# Reading a Nanobody Interface on Ribose-5-Phosphate Isomerase B

The target is bacterial ribose-5-phosphate isomerase B, an enzyme that interconverts ribose-5-phosphate and ribulose-5-phosphate. The binder is a nanobody, a single antibody domain that reaches its target mainly through three loops: CDR1, CDR2 and CDR3.

Target sequence: MKIAIGNDHAGTDYKLAIVGLLKSMSIEITNYGTDTIDSVDYADFVHPVATDVHNDDVDFGIIICGSGNGASMTANKHQKVRCALCWTKEIVQLSREHNDANILSIPARFVSLPQALEMVKTFLDTPFEGGRHERRIEKIPCS

Starting nanobody: DVQLVESGGGLVQPGGSLRLSCAASESISRFVYMAWYRQGPGEQRELVAVIRRTGPTRYADSVKGRFTISRDNAKNMVYLLMSNLRPEDTAVYYCNRGPFAPWGQGTQVTVSS

Residues are numbered straight along each chain as shown, not by an antibody scheme. Everything below, structures and outcomes alike, is computed; none of it has been measured at the bench.

The site on the target has three parts. One is acidic: D56, D57 and D59, with N55 and V58 among them. One is a greasy patch made by M1, M25 and I27, bordered by K121, L124 and D125. The third is a stretch of chain at P127, F128 and E129. Basic residues K2, R82 and R96 lie nearby.

In the starting nanobody, CDR1 places R30 and F31 by the target's P127, V32 against D59 and F60, and Y33 on M1. CDR2 is rich in arginine: R52 pairs with D56 and D59, and R53 with D100, while T54 hydrogen-bonds to D56 and R58 lies against K2. In CDR3, R97 pairs with D125, P99 rests on M1, M25 and I27, and F100 covers M25, K121, L124 and D125.

Each trial below changes the working design, meaning the best design so far. Try to guess each answer before reading the result.

## Trial 1: A101Y

What happens if a small CDR3 residue becomes a large aromatic one? In the starting design, A101 only grazes the target's D125. The mutation A101Y adds a ring and a hydroxyl group.

Result: The predicted effect is negative, by a plain margin, and the working design stays as it was. The model gives no reliable placement for Y101, so its contacts can't be read. Perhaps the bulky ring is hard to fit where alanine sat.

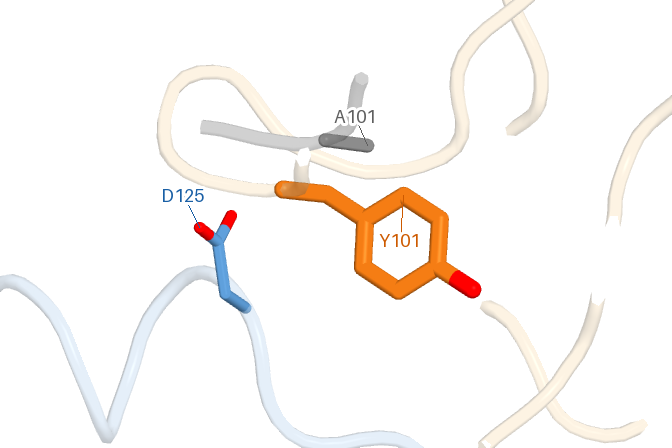
Close-up of A101Y beside the target's D125, with the old side chain gray, the new one orange and the target's residues blue. Dashes in these pictures mark polar contacts in a single prediction; the text goes by what most predictions agree on, which may be fewer bonds.

## Trial 2: V32S + R58S

Can two side chains be trimmed to serine together? V32 in CDR1 lies against the target's D59 and F60. R58 in CDR2 lies along K2, with two positive charges close together.

Result: This design scores plainly below the working design, which is kept. Neither serine is placed with confidence. Serine is smaller and more polar than valine, and it lacks arginine's charge, so either change could cost something. The pair can't show which one matters.

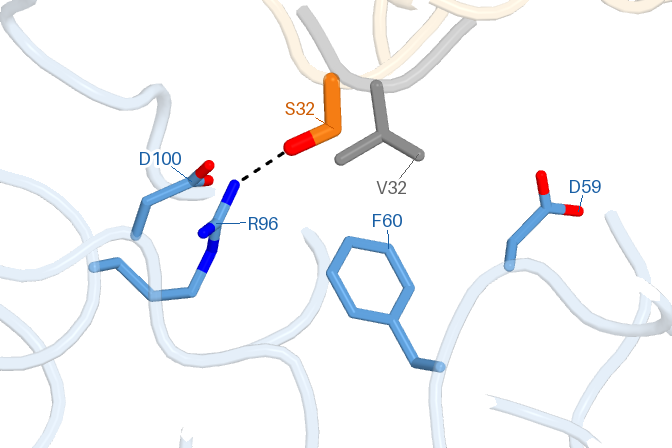
Close-up of V32S, with the target's D59, F60, R96 and D100.

## Trial 3: P56R + F100L

What if CDR2 gains a charge while CDR3 gives up an aromatic ring? P56 hardly meets the target's D56. F100 covers M25, K121, L124 and D125.

Result: The pair is predicted to strengthen binding, a plain gain, and both mutations are carried forward. R56 now forms a salt bridge with the target's D57, and its side chain hydrogen-bonds to the backbone of N55 and D56. L100 keeps M25, K121 and D125 but no longer reaches L124. A positive charge plausibly suits this acidic stretch, though the gain belongs to the pair and can't be divided between them.

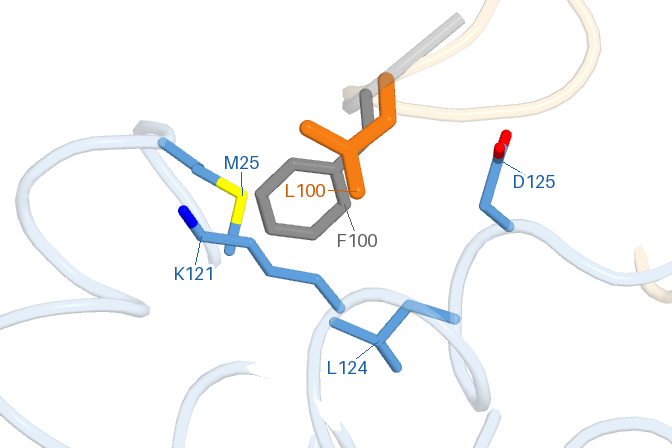
Close-up of F100L, with the target's M25, K121, L124 and D125.

## Trial 4: R56P + R58K

Does CDR2 do as well with proline back at 56 and lysine at 58? In the working design, R56 pairs with the target's D57 and hydrogen-bonds to the backbone of N55 and D56. R58 pairs with E28 and sits close to K2.

Result: A large predicted loss, so both arginines stay. Neither new residue has a dependable position in the model. Proline can't replace the charge of R56, which may be part of the cost. Lysine keeps the charge of R58, but its own effect is hidden by the pairing.

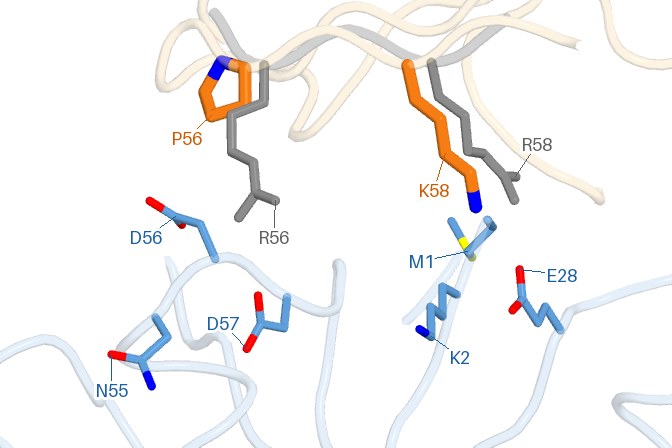
Close-up of R56P and R58K, with the target's M1, K2, E28, N55, D56 and D57.

## Trial 5: R30Y

Can an aromatic side chain take over from arginine at the edge of CDR1? R30 lies on the target's P127, F128 and E129. Its side chain hydrogen-bonds to the backbone of F128, and the two residues also share a backbone-to-backbone hydrogen bond.

Result: The two designs are level in the prediction, and the working design keeps R30. Y30 shifts its contacts to F128, E129, G130 and E134, with a hydrogen bond to E134. One set of contacts seems to be exchanged for another, which would fit the even result.

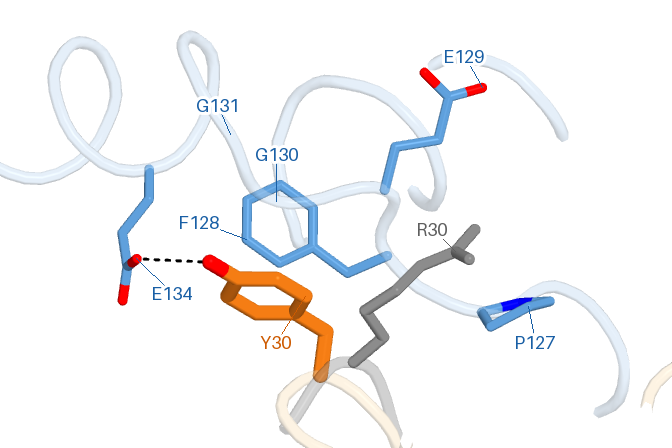
Close-up of R30Y, with the target's P127, F128, E129, G130, G131 and E134.

## Trial 6: F31Y + P99M

What do a hydroxyl group at 31 and a longer, flexible side chain at 99 do? F31 in CDR1 touches the target's P127. P99 in CDR3 sits on M1 and I27.

Result: By the score, this design is far inferior, and it is set aside. The model finds no convincing position for either new residue. Both replacements can still make greasy contact, so the lost contacts alone don't explain so large a drop, and the two mutations aren't separated.

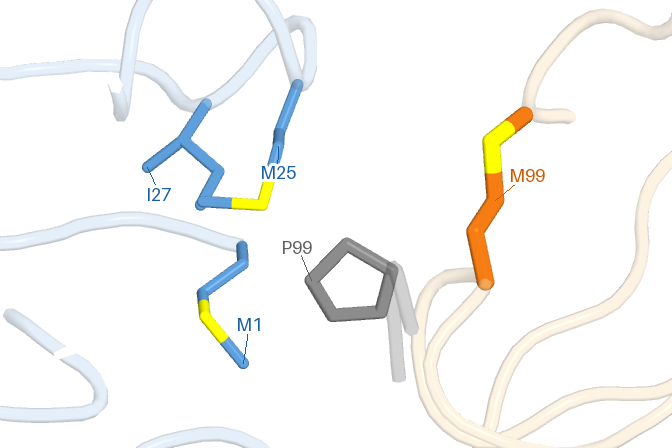
Close-up of P99M, laid onto the earlier design's pose, with the target's M1, M25 and I27.

## Trial 7: Y33K

Would a positive charge serve at position 33, with acidic residues nearby? Y33 in CDR1 rests on the target's M1 and D59.

Result: Y33K is predicted to weaken binding by a large margin, and Y33 remains. No trustworthy contacts can be listed for K33. A likely reason is that a charged side chain is a poor partner for the greasy M1, even with D59 close by.

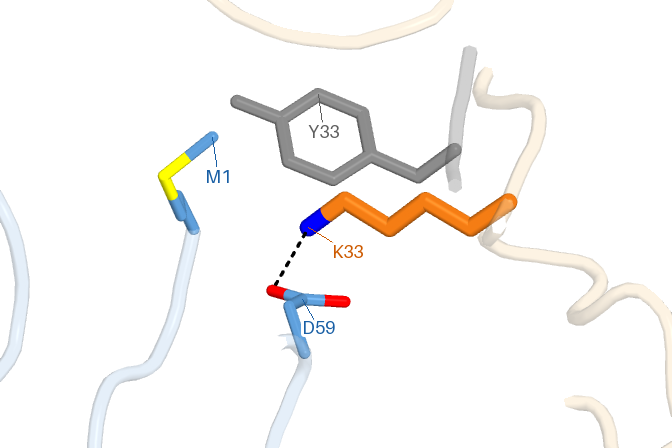
Close-up of Y33K, with the target's M1 and D59.

## Trial 8: Y33G

And if position 33 has no side chain at all? The starting point is the same Y33, resting on the target's M1 and D59.

Result: A plain predicted loss; the working design is unchanged. G33 holds no lasting contact with the target, and the binder's R53 now comes close to the target's R96, two like charges together. The simplest inference is that the interface misses the side chain that covered M1 and D59.

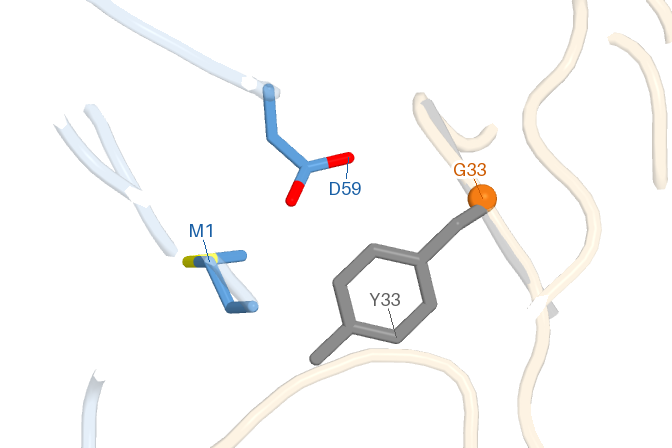
Close-up of Y33G, with the target's M1 and D59.

## Trial 9: L100D

Can the leucine at the tip of CDR3 be exchanged for an acid? L100 touches the target's M25, K121 and D125, so the new charge would have one basic neighbor and one acidic one.

Result: The predicted effect is strongly negative, and L100 is kept. D100 has no clear position in the model. An acid probably fits badly beside the greasy M25 and the like-charged D125, and the nearby K121 doesn't appear to make up for it.

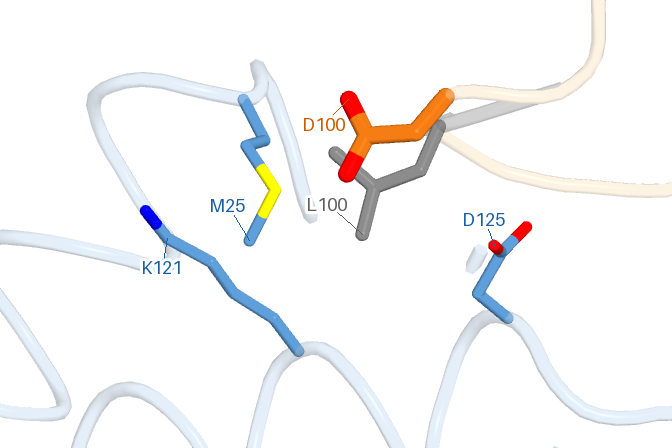
Close-up of L100D, laid onto the earlier design's pose, with the target's M25, K121 and D125.

## Trial 10: R52L

How much does the charge at position 52 matter? R52 in CDR2 forms salt bridges with the target's D56 and D59, and its side chain hydrogen-bonds to the backbone of D56 and D57. It also touches V58 and lies near K2, a like charge.

Result: R52L scores far below the working design, so the arginine stays. L52 can't be placed with confidence. Leucine has neither charge nor hydrogen-bonding groups to offer two acids, which is the probable cause.

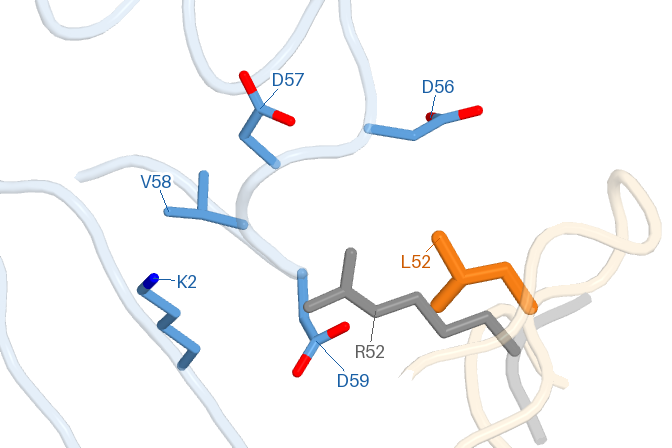
Close-up of R52L, with the target's K2, D56, D57, V58 and D59.

## Trial 11: L100V

Is a slightly shorter greasy side chain enough at position 100? L100 touches the target's M25, K121 and D125.

Result: A large predicted loss, despite the modest change, and leucine remains. V100 still meets M25 and D125 but no longer K121, while the binder's P99 picks up M25. Valine's shorter reach may explain the missing contact, though one lost neighbor seems a small reason for such a drop.

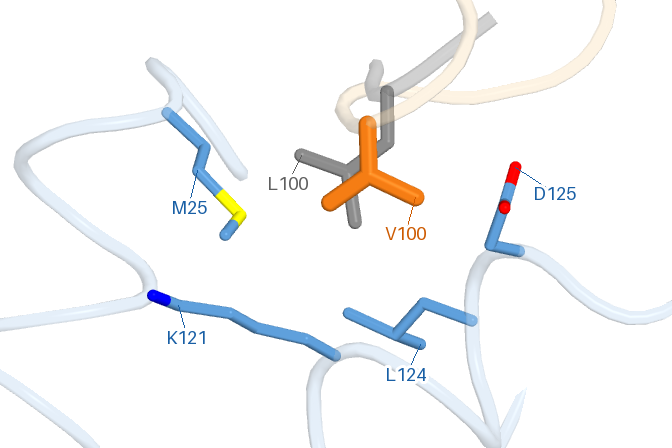
Close-up of L100V, with the target's M25, K121, L124 and D125.

## Trial 12: R30S + T54R

What if CDR1 loses an arginine and CDR2 gains one? R30 lies on the target's P127, F128 and E129 and hydrogen-bonds to F128. T54 touches D56 and hydrogen-bonds to it.

Result: The pair is far inferior by the score, and neither mutation is kept. Both new residues lack a believable position. Serine is much smaller than arginine, and arginine is much larger than threonine, so either swap could disturb the fit. The trial can't say which does.

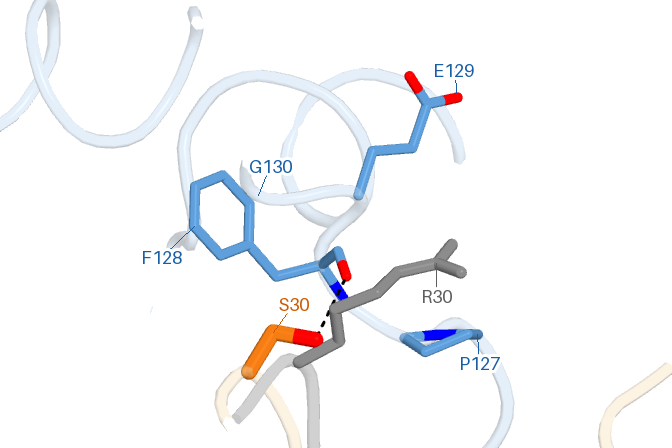
Close-up of R30S, with the target's P127, F128, E129 and G130.

## Trial 13: R52Y + L100Y

Can tyrosine stand in at two central positions at once? R52 pairs with the target's D56 and D59. L100 touches M25, K121 and D125.

Result: Binding is predicted to be much weaker, and the working design holds. The model commits to no position for either tyrosine. Y52 would lack the positive charge that faces the acids, a plausible part of the loss, but the share due to Y100 stays unknown.

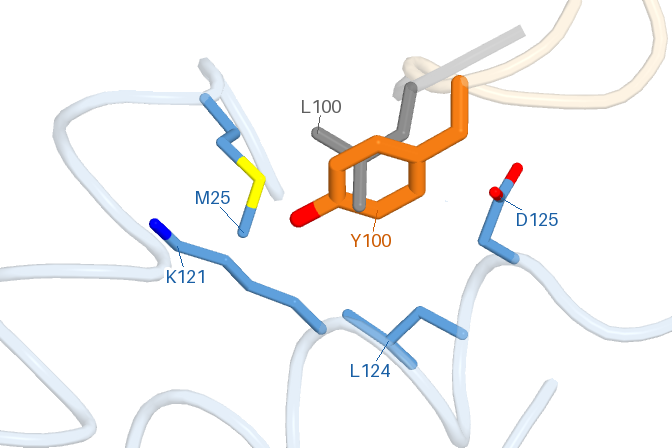
Close-up of L100Y, laid onto the earlier design's pose, with the target's M25, K121, L124 and D125.

## Trial 14: Y33I

Does position 33 need its aromatic ring, or would a branched greasy side chain do? Y33 touches the target's M1 and D59.

Result: Y33I scores above the working design by a plain margin and is carried forward. I33 touches the same two residues. Around it, the binder's R58 trades its salt bridge with E28 for one with D59, and P99 adds M25. A compact, nonpolar side chain may simply suit M1 better.

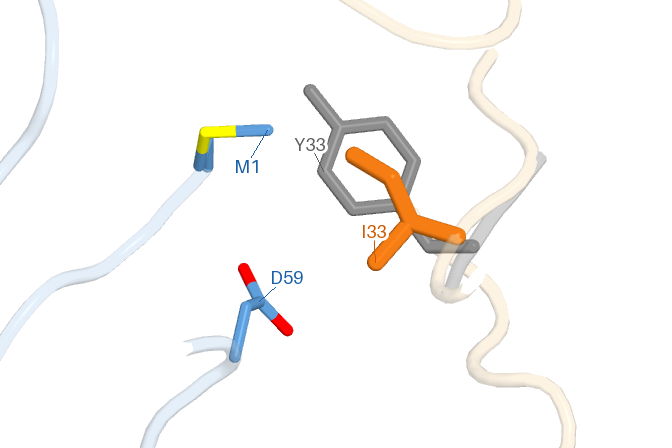
Close-up of Y33I, with the target's M1 and D59.

## Trial 15: R58D

What if the charge at position 58 is reversed? R58 now pairs with the target's D59, and the basic K2 is close by.

Result: No real change is predicted, and R58 is retained. D58 forms a salt bridge with K2 in place of the one with D59, and the binder's R56 gains one with D56. Against that, R30 loses its backbone hydrogen bond with F128, and V32 and I33 both lose D59. With acid and base both within reach, gains and losses may roughly cancel.

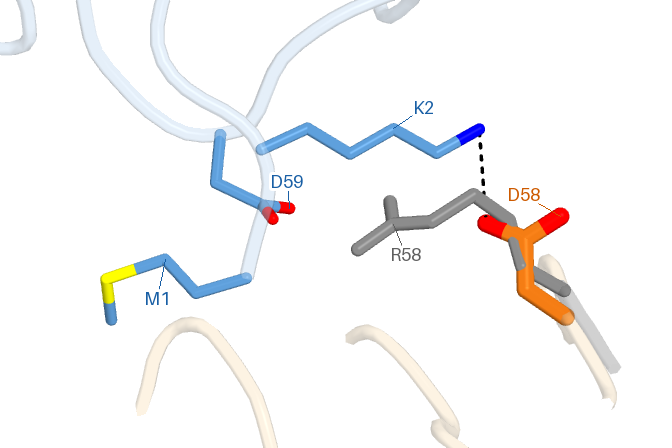
Close-up of R58D, with the target's M1, K2 and D59.

## Trial 16: V32L + R52S

Can CDR1 take a larger greasy residue while CDR2 takes a small polar one? V32 lies on the target's D59 and F60. R52 pairs with D56 and D59.

Result: The predicted loss is large, and both original residues stay. Neither replacement settles into a clear position. Serine carries no charge to pair with the two acids, a likely contributor, while the effect of V32L can't be judged from this pair.

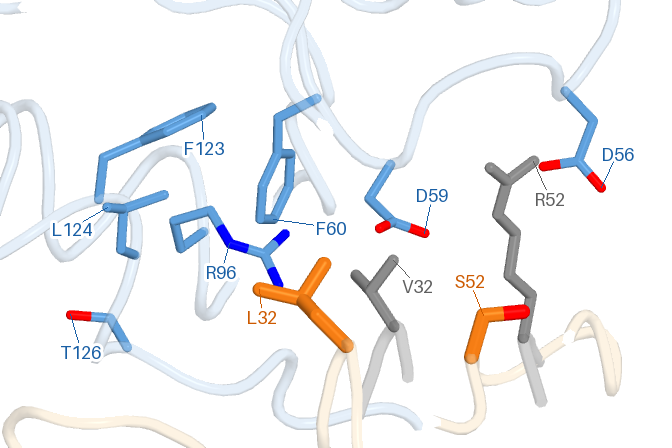
Close-up of V32L and R52S, with the target's D56, D59, F60, R96, F123, L124 and T126.

## Trial 17: I33V

Would position 33 do as well with a slightly smaller side chain? I33 touches the target's M1 and D59.

Result: I33V is predicted to weaken binding plainly, so isoleucine is kept. V33 still meets D59 but not M1, and the binder's R58 loses its salt bridge with D59. Valine is the smaller residue, and it probably falls short of M1.

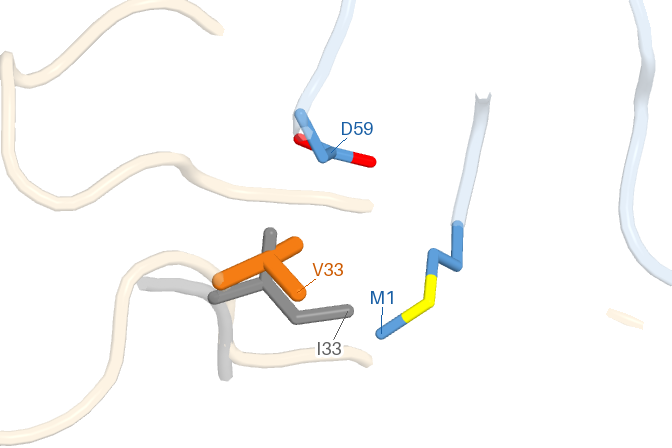
Close-up of I33V, with the target's M1 and D59.

## Trial 18: R52K

Can lysine replace arginine at position 52? R52 touches the target's D56 and D59 and forms salt bridges with both.

Result: The predicted effect is positive, a plain gain, and R52K joins the working design. K52 keeps both salt bridges, and its side chain also hydrogen-bonds to the backbone of D56 and V58. Keeping the positive charge fits the acidic surroundings. Why lysine should outdo arginine is less clear, since R52 made similar hydrogen bonds in earlier models.

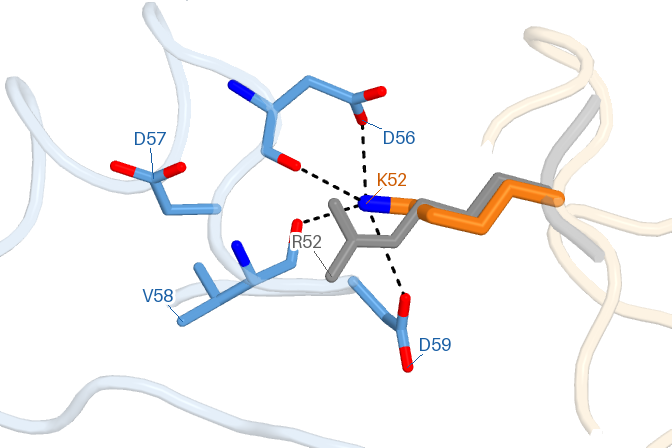
Close-up of R52K, with the target's D56, D57, V58 and D59.

## The best design

The best design overall is the one reached with R52K. It differs from the start by P56R, F100L, Y33I and R52K, and its predicted gain over the start is large.

Best nanobody: DVQLVESGGGLVQPGGSLRLSCAASESISRFVIMAWYRQGPGEQRELVAVIKRTGRTRYADSVKGRFTISRDNAKNMVYLLMSNLRPEDTAVYYCNRGPLAPWGQGTQVTVSS

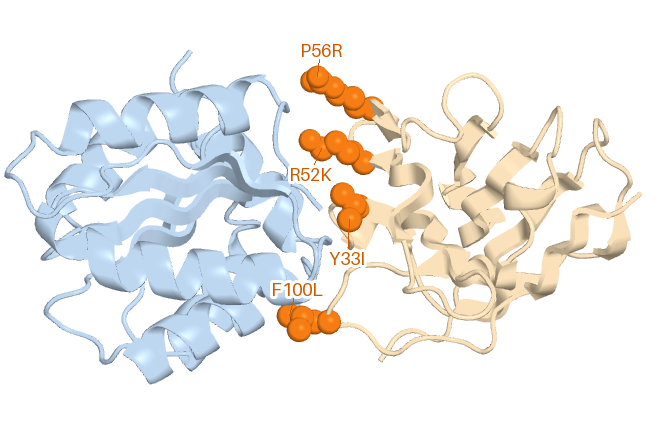
The whole final complex, with the target pale blue, the binder pale orange, and the side chains that differ from the start shown as orange spheres.

## What this target wants from a binder

The predictions favor positive charge in CDR2, facing the target's D56, D57 and D59. Position 52 is the clearest case: lysine is best, arginine serves, and leucine alone is very costly. Tyrosine and serine also failed there, though each came with a second mutation. Arginine at 56 looks favorable, but it was only ever changed alongside another residue. Position 58 is more forgiving, since arginine and aspartate come out level.

Position 33 favors a nonpolar side chain long enough to cover M1. Isoleucine is predicted to be better than tyrosine or valine, and glycine and lysine are best avoided.

Position 100, near M25, K121 and D125, favors leucine. Valine and aspartate each bring a large predicted loss. Tyrosine failed only in a pair, and leucine's advantage over phenylalanine is likewise unproven, because F100L arrived together with P56R.

At position 30, arginine and tyrosine do equally well beside F128 and E129, while serine was tried only with T54R. At 101, the small alanine is favored over tyrosine.

Some positions remain open. V32, F31, T54 and P99 all make contacts, but they were changed only in pairs, so the cautious choice is to keep them. R53 and R97 pair with the target's D100 and D125 and were never varied.

The general lesson is to match charge to the acidic stretch and greasy shape to the methionines, and to remember that even a small trim, such as leucine or isoleucine to valine, can be costly in these predictions.